# Tuning a nanobody against a bacterial nitrate reductase

The target was a protein from Pseudomonadota annotated as a nitrate reductase, possibly a single domain of it. The site lay mostly in its C-terminal portion, where a strand led into short helices and loops.

Target sequence: MLKTTSRNAGKIEAVRQIKDWTRERFGLDDEVPVMVAEVACGLPGCPPIETIVTFWTAPETRHAFKAFKPATDVTVDDLPPSWMKNAIISDRDDLSCC

Starting nanobody: QVQLVEYGGGSVQAGGYLRLSCVASGSNLIIDFAGWYRQAPGKERELVASISSGGSTHYADSVKGRFTISRDNAKNTVYLQMNSLKPEDTAVYYCAAWIYTGGFRVYWGQGTQVTVSS

Structure prediction before any mutation:
């Protein structure tokens, strides 16, 4: 149980870092909601854990991108470049893994 | 080892149509999102249309209702159907994609010329 608690603390820090990188990369104001979630995937040939980053630049304008790794393994190089900001616009139904 | 190649560019009169294809070659690749960009002489490259892994689409206001982006994941191909073409659509069209082959990276095609004459 202590290892699980330690891992959750590491995940909390990783999530905060990913949110910070995302705000900086895409020029997001403080009021833009940013979510970071790990998604388990059981599909054959898919990585078992994916990290999905979602932010809303307007109530109906959802942006999302994936990294095929746990949040704790995500680095700044896993983020799309700033000029792809509008290319990652997607509706809420894009949550399937892999 | 991943390459994106655009096909289907050319010259057409205003009101005409063209269909562009963007083929990703390589083994064991997964395309997350992809988009078509265009660059006219003296202008910055702009996003025309994008499509997510689940098929969600987004369009620039200047092309809504005239252009349709689609994808065929089995063929690793992204399409742009361009209808009701205008001289203002004249540009080099590039496809770009966020592709996984052990990590996600940006890939660009070399571009294909679209010329719309009045």
């Amino acid at each position: 149980m202590l290892k699980t608690t330690s891992r959750n603390a590491g995940k909390i820090e990783a999530v905060r870092q990913i949110k910070d990188w995302t705000r900086e990369r895409f020029g997001l104001d403080d009021e833009v909601p940013v979510m970071v979630a790990e998604v388990a995937c059981g599909l054959p040939g898919c990585p078992p854990i994916e990290t999905i980053v979602t932010f809303w630049t307007a109530p109906e304008t959802r942006h999302a991108f994936k990294a095929f790794k746990p949040a704790t393994d995500v680095t700044v190089d896993d983020l799309p470049p700033s000029w792809m900001k509008n290319a990652i616009i997607s509706d809420r139904d894009d949550l399937s893994c892999c | 080892q991943v390459q994106l190649v655009e096909y289907g560019g050319g010259s057409v009169q205003a009101g005409g149509y063209l269909r562009l294809s963007c083929v990703a070659s390589g083994s064991n690749l997964i395309i997350d999102f992809a988009g078509w960009y265009r660059q006219a002489p003296g202008k910055e490259r702009e996003l025309v249309a994008s499509i997510s892994s689940g098929g969600s689409t987004h369009y620039a206001d200047s092309v809504k209702g005239r252009f349709t982006i689609s994808r065929d994941n089995a063929k690793n191909t992204v399409y742009l159907q361009m209808n009701s073409l205008k001289p203002e659509d004249t540009a080099v069209y590039y496809c770009a994609a966020w592709i996984y082959t052990g990590g996600f990276r940006v890939y660009w095609g070399q571009g294909t010329q679209v010329t719309v004459s009045s």

Residues are numbered sequentially along each chain, not by an antibody scheme. All structures and binding changes described here were computational predictions, not experimental observations.

The target offered an aromatic ring at F68, a largely hydrophobic stretch from L79 to I89, and a polar, aspartate-rich tail. The nanobody's CDR1 met the ring and the hydrophobic stretch, CDR2 followed the tail, and CDR3 reached from the strand to target W83, where framework residues joined it. Each mutant was compared with the working design, the best sequence up to that point.

## The CDR loops and the target strand

G55E+F104Y was predicted to be severely damaging. Binder G55 had only grazed target D94, while F104 had rested against target K66, A67 and F68. The mutant could not be placed reliably on the target. A glutamate near the acidic tail may have been repelled, but the added hydroxyl at 104 could also have been responsible.

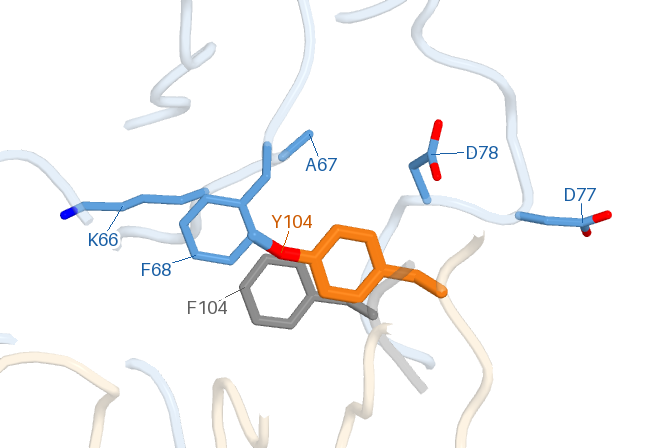
F104Y beside target K66, A67, F68, D77 and D78, with the old side chain gray, the new one orange and target residues blue. Dashes in these pictures mark polar contacts in a single prediction; only those that persist from model to model count as bonds in the text.

D32N+F33Y was also predicted to be very damaging. In CDR1, N32 turned a marginal contact into a hydrogen bond with the target K66 backbone and packing against F68. Y33 bonded to the target A64 backbone, but lost the phenylalanine's contacts with P80 and M84. The new polar bonds may not have repaid that lost hydrophobic packing.

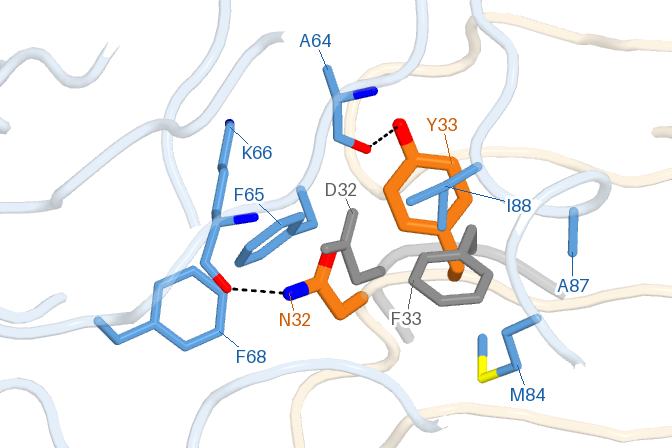
D32N and F33Y with target A64, K66, F68, M84 and I88.

For S50V+Y100S, the prediction was heavily damaging, with no dependable binding mode. Binder S50 had hydrogen-bonded to the target A87 backbone, which a valine side chain cannot do. Serine at 100 also removed a ring that had lain against target F68. Either loss could have mattered.

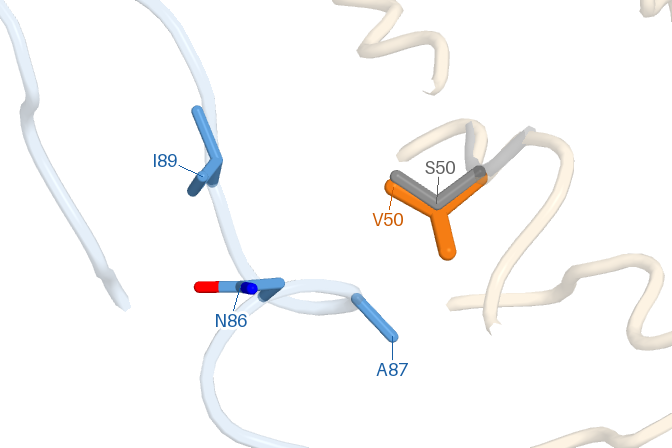
S50V laid onto the earlier design's pose, near target N86, A87 and I89.

G55L+A97T was predicted to be strongly damaging. Binder L55 found no lasting partner, and T97 brushed target M84 just as alanine had, so the contacts did not explain the result. Glycine allows backbone angles that other residues resist, and the CDR2 turn may have needed that freedom.

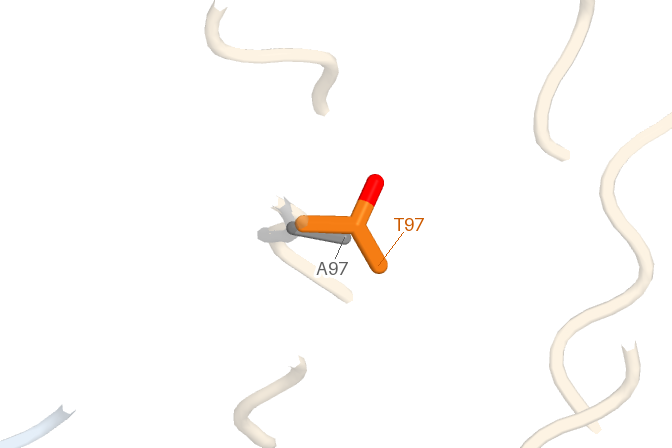
A97T, with no target residue close enough to be drawn.

## CDR1, CDR2 and the helix around target I88

D32S+S52T was predicted to be advantageous and became the working design. Binder S32 had no persistent contact, whereas aspartate had skimmed target F65 and K66. T52 gave up serine's hydrogen bond to target D94 and lightly touched A87 through S90. Binder S56 gained a bond to target S90, while S50 lost its bond to A87. These exchanges did not clearly explain the gain, though shedding a negative charge may have helped against an acidic site.

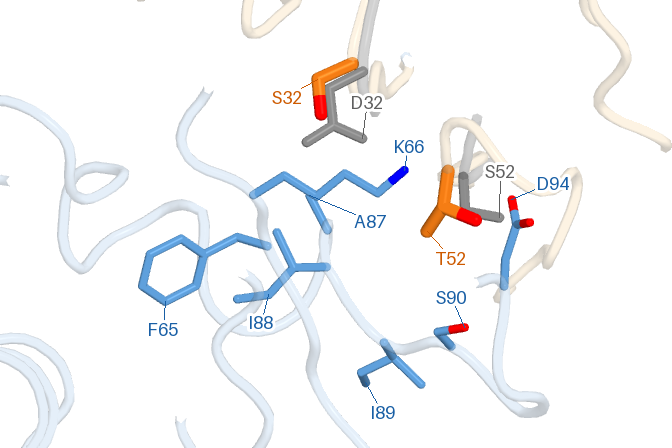
D32S and S52T with target F65, K66, A87 through S90, and D94.

L29V+H58Y was predicted to be damaging. Binder position 29 stayed clear of the target, while Y58 kept histidine's packing on target I89 and added N86. The broader contact gave no hint of why the mutant fell behind.

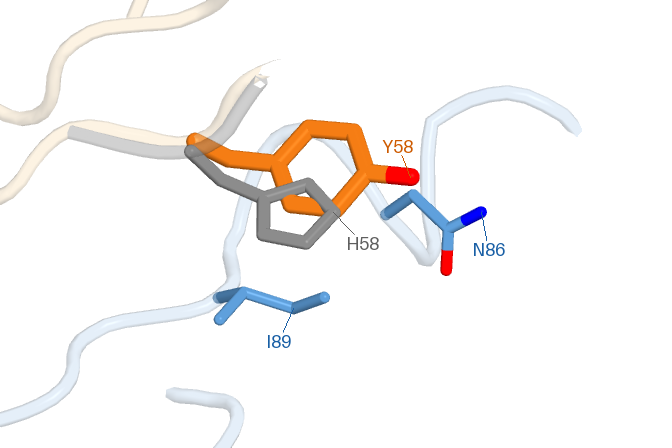
H58Y beside target N86 and I89.

S50Y+G54F was predicted to be severely damaging, and no convincing complex emerged. Binder S50 had sat against target A87, and the G54 backbone had hydrogen-bonded to target D94. Aromatic rings at such close approaches probably demanded more room than was available.

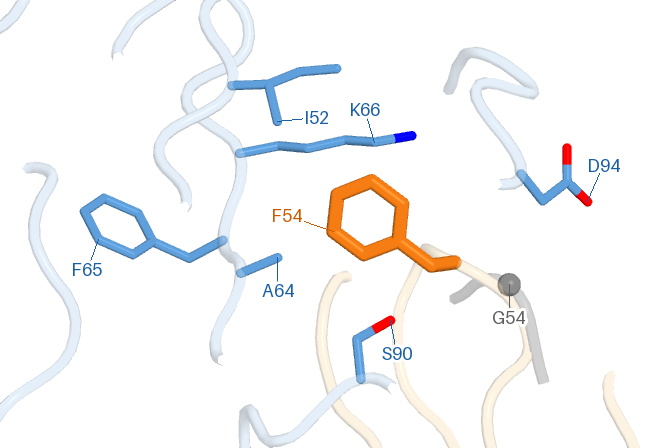
G54F among target I52, A64, F65, K66, S90 and D94.

F33L+T52L was predicted to be advantageous, and both mutations were carried forward. The smaller binder L33 kept target M84 and I88 but released P80 and A87. L52 replaced threonine's glancing contacts with packing on target I88. Elsewhere, binder S32 met target F68, S50 regained its bond to A87, and S53 bonded to the C98 backbone, although S56 lost a bond to D91. The paired leucines may have fitted the hydrophobic helix more snugly, but neither could be credited alone.

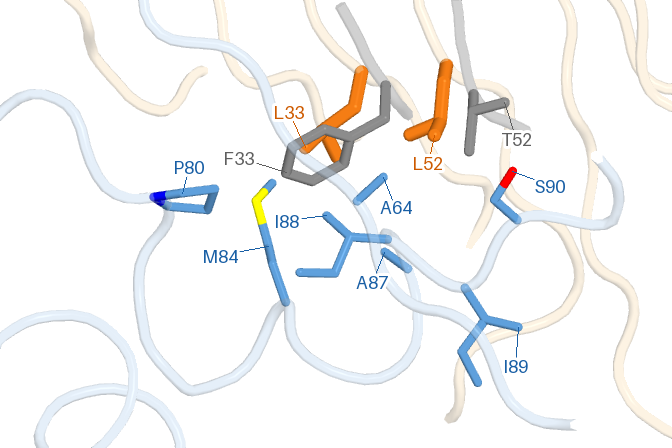
F33L and T52L with target P80, M84, A87 and I88.

The prediction for H58Y+F104L was damaging. Binder Y58 again reached target N86, and L104 retained the contacts phenylalanine now made with target F68 and D78. Binder L52, however, slipped off target I88. H58Y had now appeared in two unfavorable pairs, which made it a suspect without isolating it.

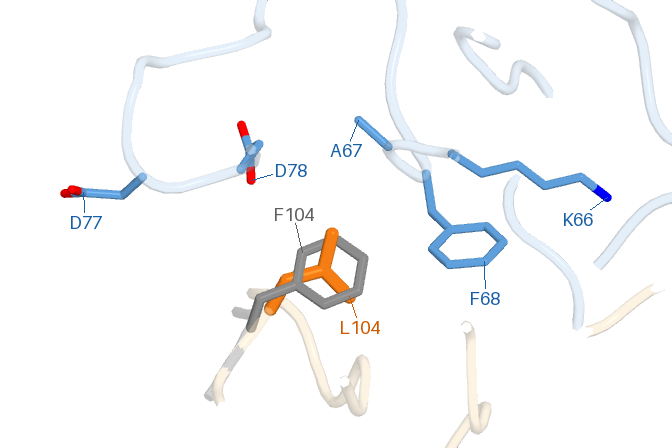
F104L near target K66, A67, F68, D77 and D78.

## CDR2 and the target's acidic tail

S56N+A96N was predicted to be tolerated, with no real gain, and was not adopted. Binder N56 preserved serine's hydrogen bond to target S90 and traded a bond to the R92 backbone for packing on that residue. N96 packed against target W83, which alanine had scarcely reached. Modest polar side chains apparently fitted at both positions.

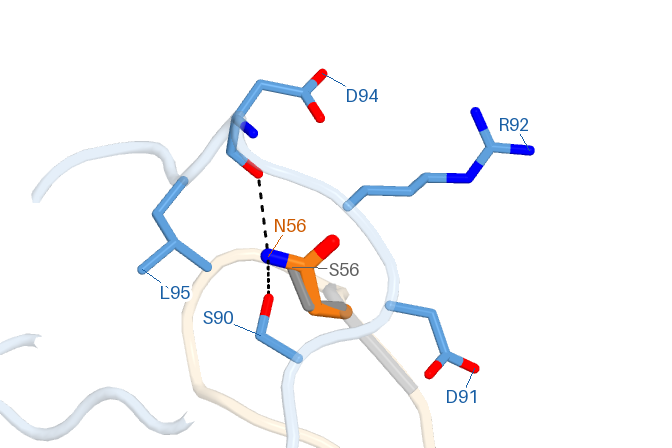
S56N beside target S90, D91, R92, D94 and L95.

I30Y+S56L was predicted to be highly damaging and left the binding mode unresolved. Binder I30 had packed against target F68 and C98, where tyrosine may have been too bulky. Unlike serine or asparagine, leucine at 56 offered no side-chain hydrogen bond to target S90.

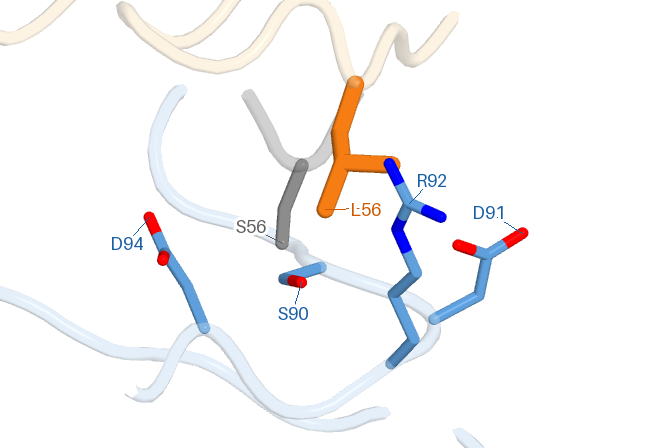
S56L beside target S90, D91, R92 and D94.

S50T+G55K was predicted to be damaging. Binder T50 kept serine's bond and packing at target A87. K55 bonded to target D94 through its backbone, but no salt bridge appeared, and binder L52 lost target I88. An extra methyl at 50 or the loss of glycine may have shifted CDR2.

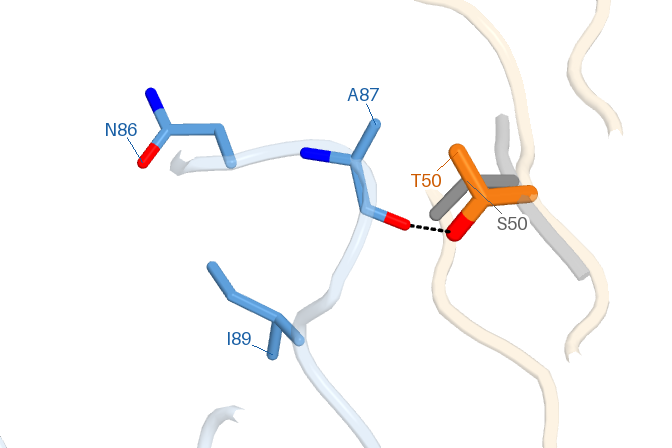
S50T near target N86, A87 and I89.

L52N+G55Q likewise came out as damaging in the prediction. Binder N52 left target I88 and only grazed S90 and D94, while Q55 barely reached target R92. Binder S53 and S56 lost their bonds to the target backbone, suggesting a looser loop. Acidic, hydrophobic, basic and neutral polar replacements of G55 had all accompanied setbacks, pointing to backbone shape more than charge.

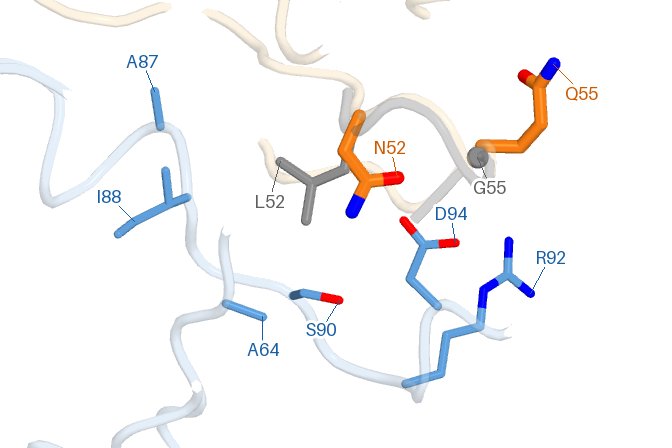
L52N and G55Q with target A87, I88, S90, R92 and D94.

L52E+T57N was predicted to be tolerated, about level with the working design, which was kept. Binder E52 gave up target I88 and brought its negative charge near target D94, while N57 lost the backbone bond to target D91. Binder S56 formed new bonds to target D93 and D94, which may have compensated. Leucine at 52 therefore did not seem indispensable.

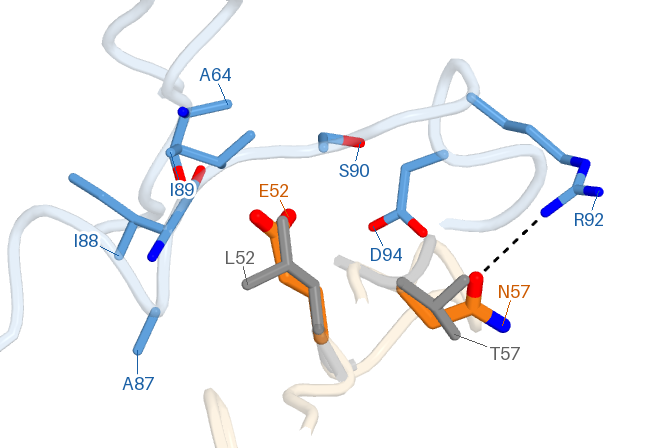
L52E and T57N with target I88, I89, S90, R92 and D94.

## CDR3 and the surface from target F68 to M84

A96Y+F104R was predicted to be severely damaging, with no trustworthy placement on the target. Binder A96 had lain just short of target W83 and M84, in a space that accepted asparagine but perhaps not tyrosine. Arginine at 104 might have paired with target D78, but it removed the ring that had packed on target F68.

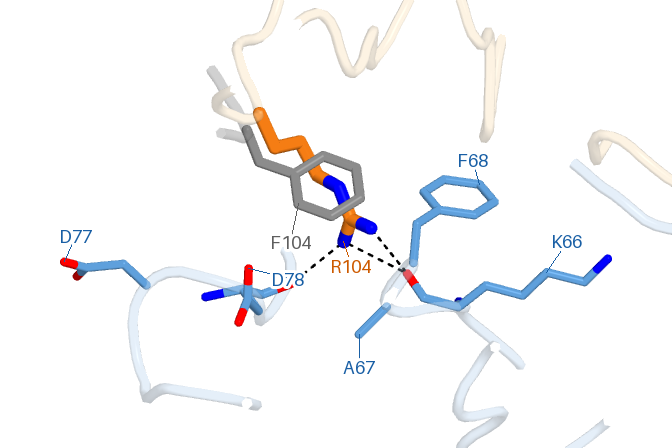
F104R near target K66, A67, F68, D77 and D78.

W98Y+V106Y was predicted to be strongly damaging. Binder Y98 added hydrogen bonds to the backbone of target D77, D78 and L79, but lost tryptophan's contact with P81. Y106 met target P81 and W83, as valine had. Tryptophan's broad ring may have covered this proline-rich surface better.

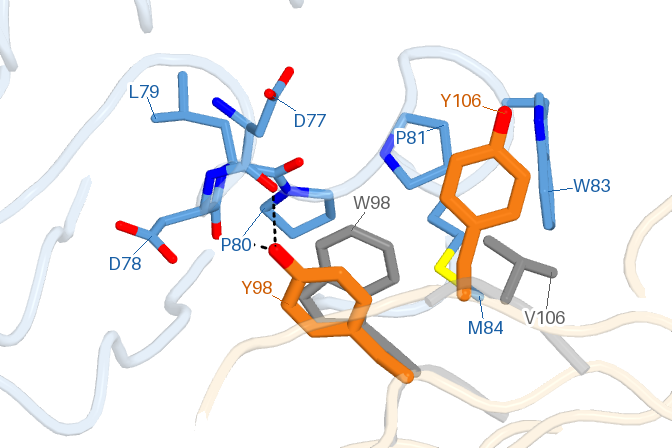
W98Y and V106Y with target D77 through P81, W83 and M84.

S53R+Y100S was predicted to be damaging. Binder R53 kept the bond to the target C98 backbone and added packing there, and S100 still touched target F68, though with a much smaller side chain. Binder S32, L52 and S56 lost contacts with target F68, I88 and R92, respectively, suggesting that the disturbance spread beyond the mutations.

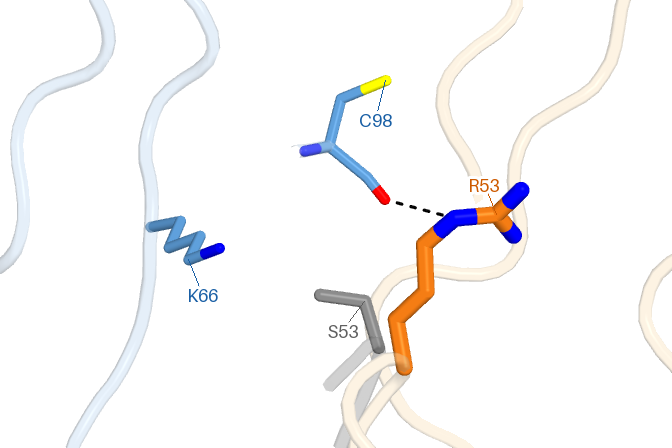
S53R beside target K66 and C98.

L33M+W98Y was predicted to be very damaging. Binder M33 kept target M84 but exchanged I88 for A87. Y98 retained all of tryptophan's packing partners and bonded to the backbone of target D78 and L79. Both mutants carrying W98Y had thus fared badly despite added hydrogen bonds, possibly because a smaller ring buried less surface, although the mutation was never tested alone.

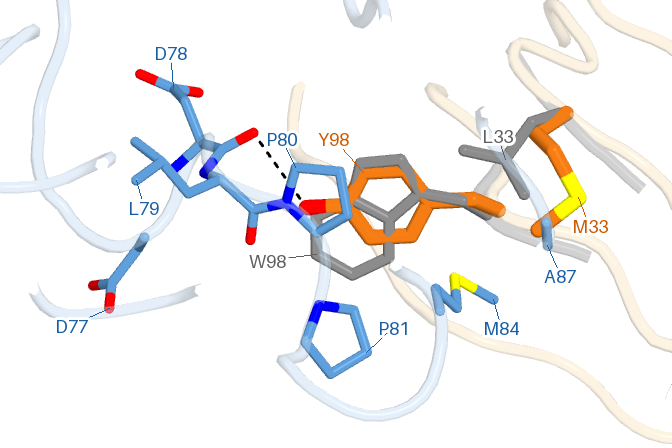
L33M and W98Y with target D78 through P81, M84 and A87.

## The interface as a whole

The best design carried D32S+F33L+S52L, having reached leucine at 52 by way of threonine. It had a confidently modelled interface and was predicted to be far better than the starting nanobody.

Final nanobody: QVQLVEYGGGSVQAGGYLRLSCVASGSNLIISLAGWYRQAPGKERELVASILSGGSTHYADSVKGRFTISRDNAKNTVYLQMNSLKPEDTAVYYCAAWIYTGGFRVYWGQGTQVTVSS

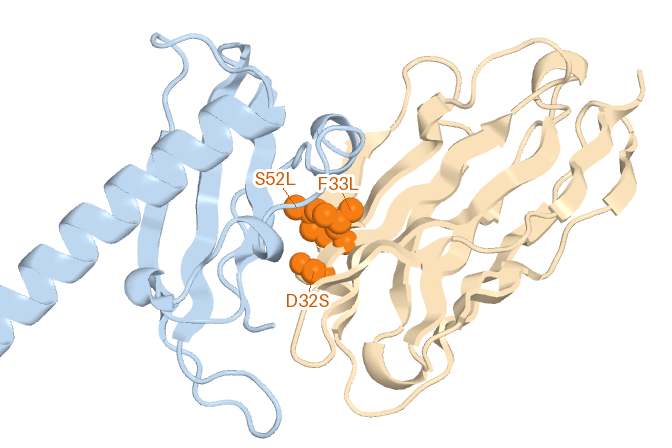
The final complex, with the target pale blue, the binder pale orange and side chains that differ from the start as orange spheres.

Because mutations came in pairs, preferences at single positions remained inferences. The predictions favored hydrophobic cover over the middle of the site: binder L33 on target M84 and I88, L52 on I88, and W98 across L79, P80, P81 and M84. Binder Y37, V106 and W108 surrounded target W83. At target F68, the favored arrangement used aromatic Y100 and F104 alongside I30 and a small, uncharged S32.

Along the helix and tail, the predictions favored a compact, mostly polar CDR2. That meant serines at 50 and 53 bonding to the target backbone, glycines at 54 and 55, serine or asparagine at 56 for target S90, and histidine at 58 against target I89. They disfavored mutants that put large rings at binder 30, 50, 54 or 96, replaced G55, or swapped an established hydrophobic side chain at 33 or 98 for tyrosine, even when the swap added hydrogen bonds.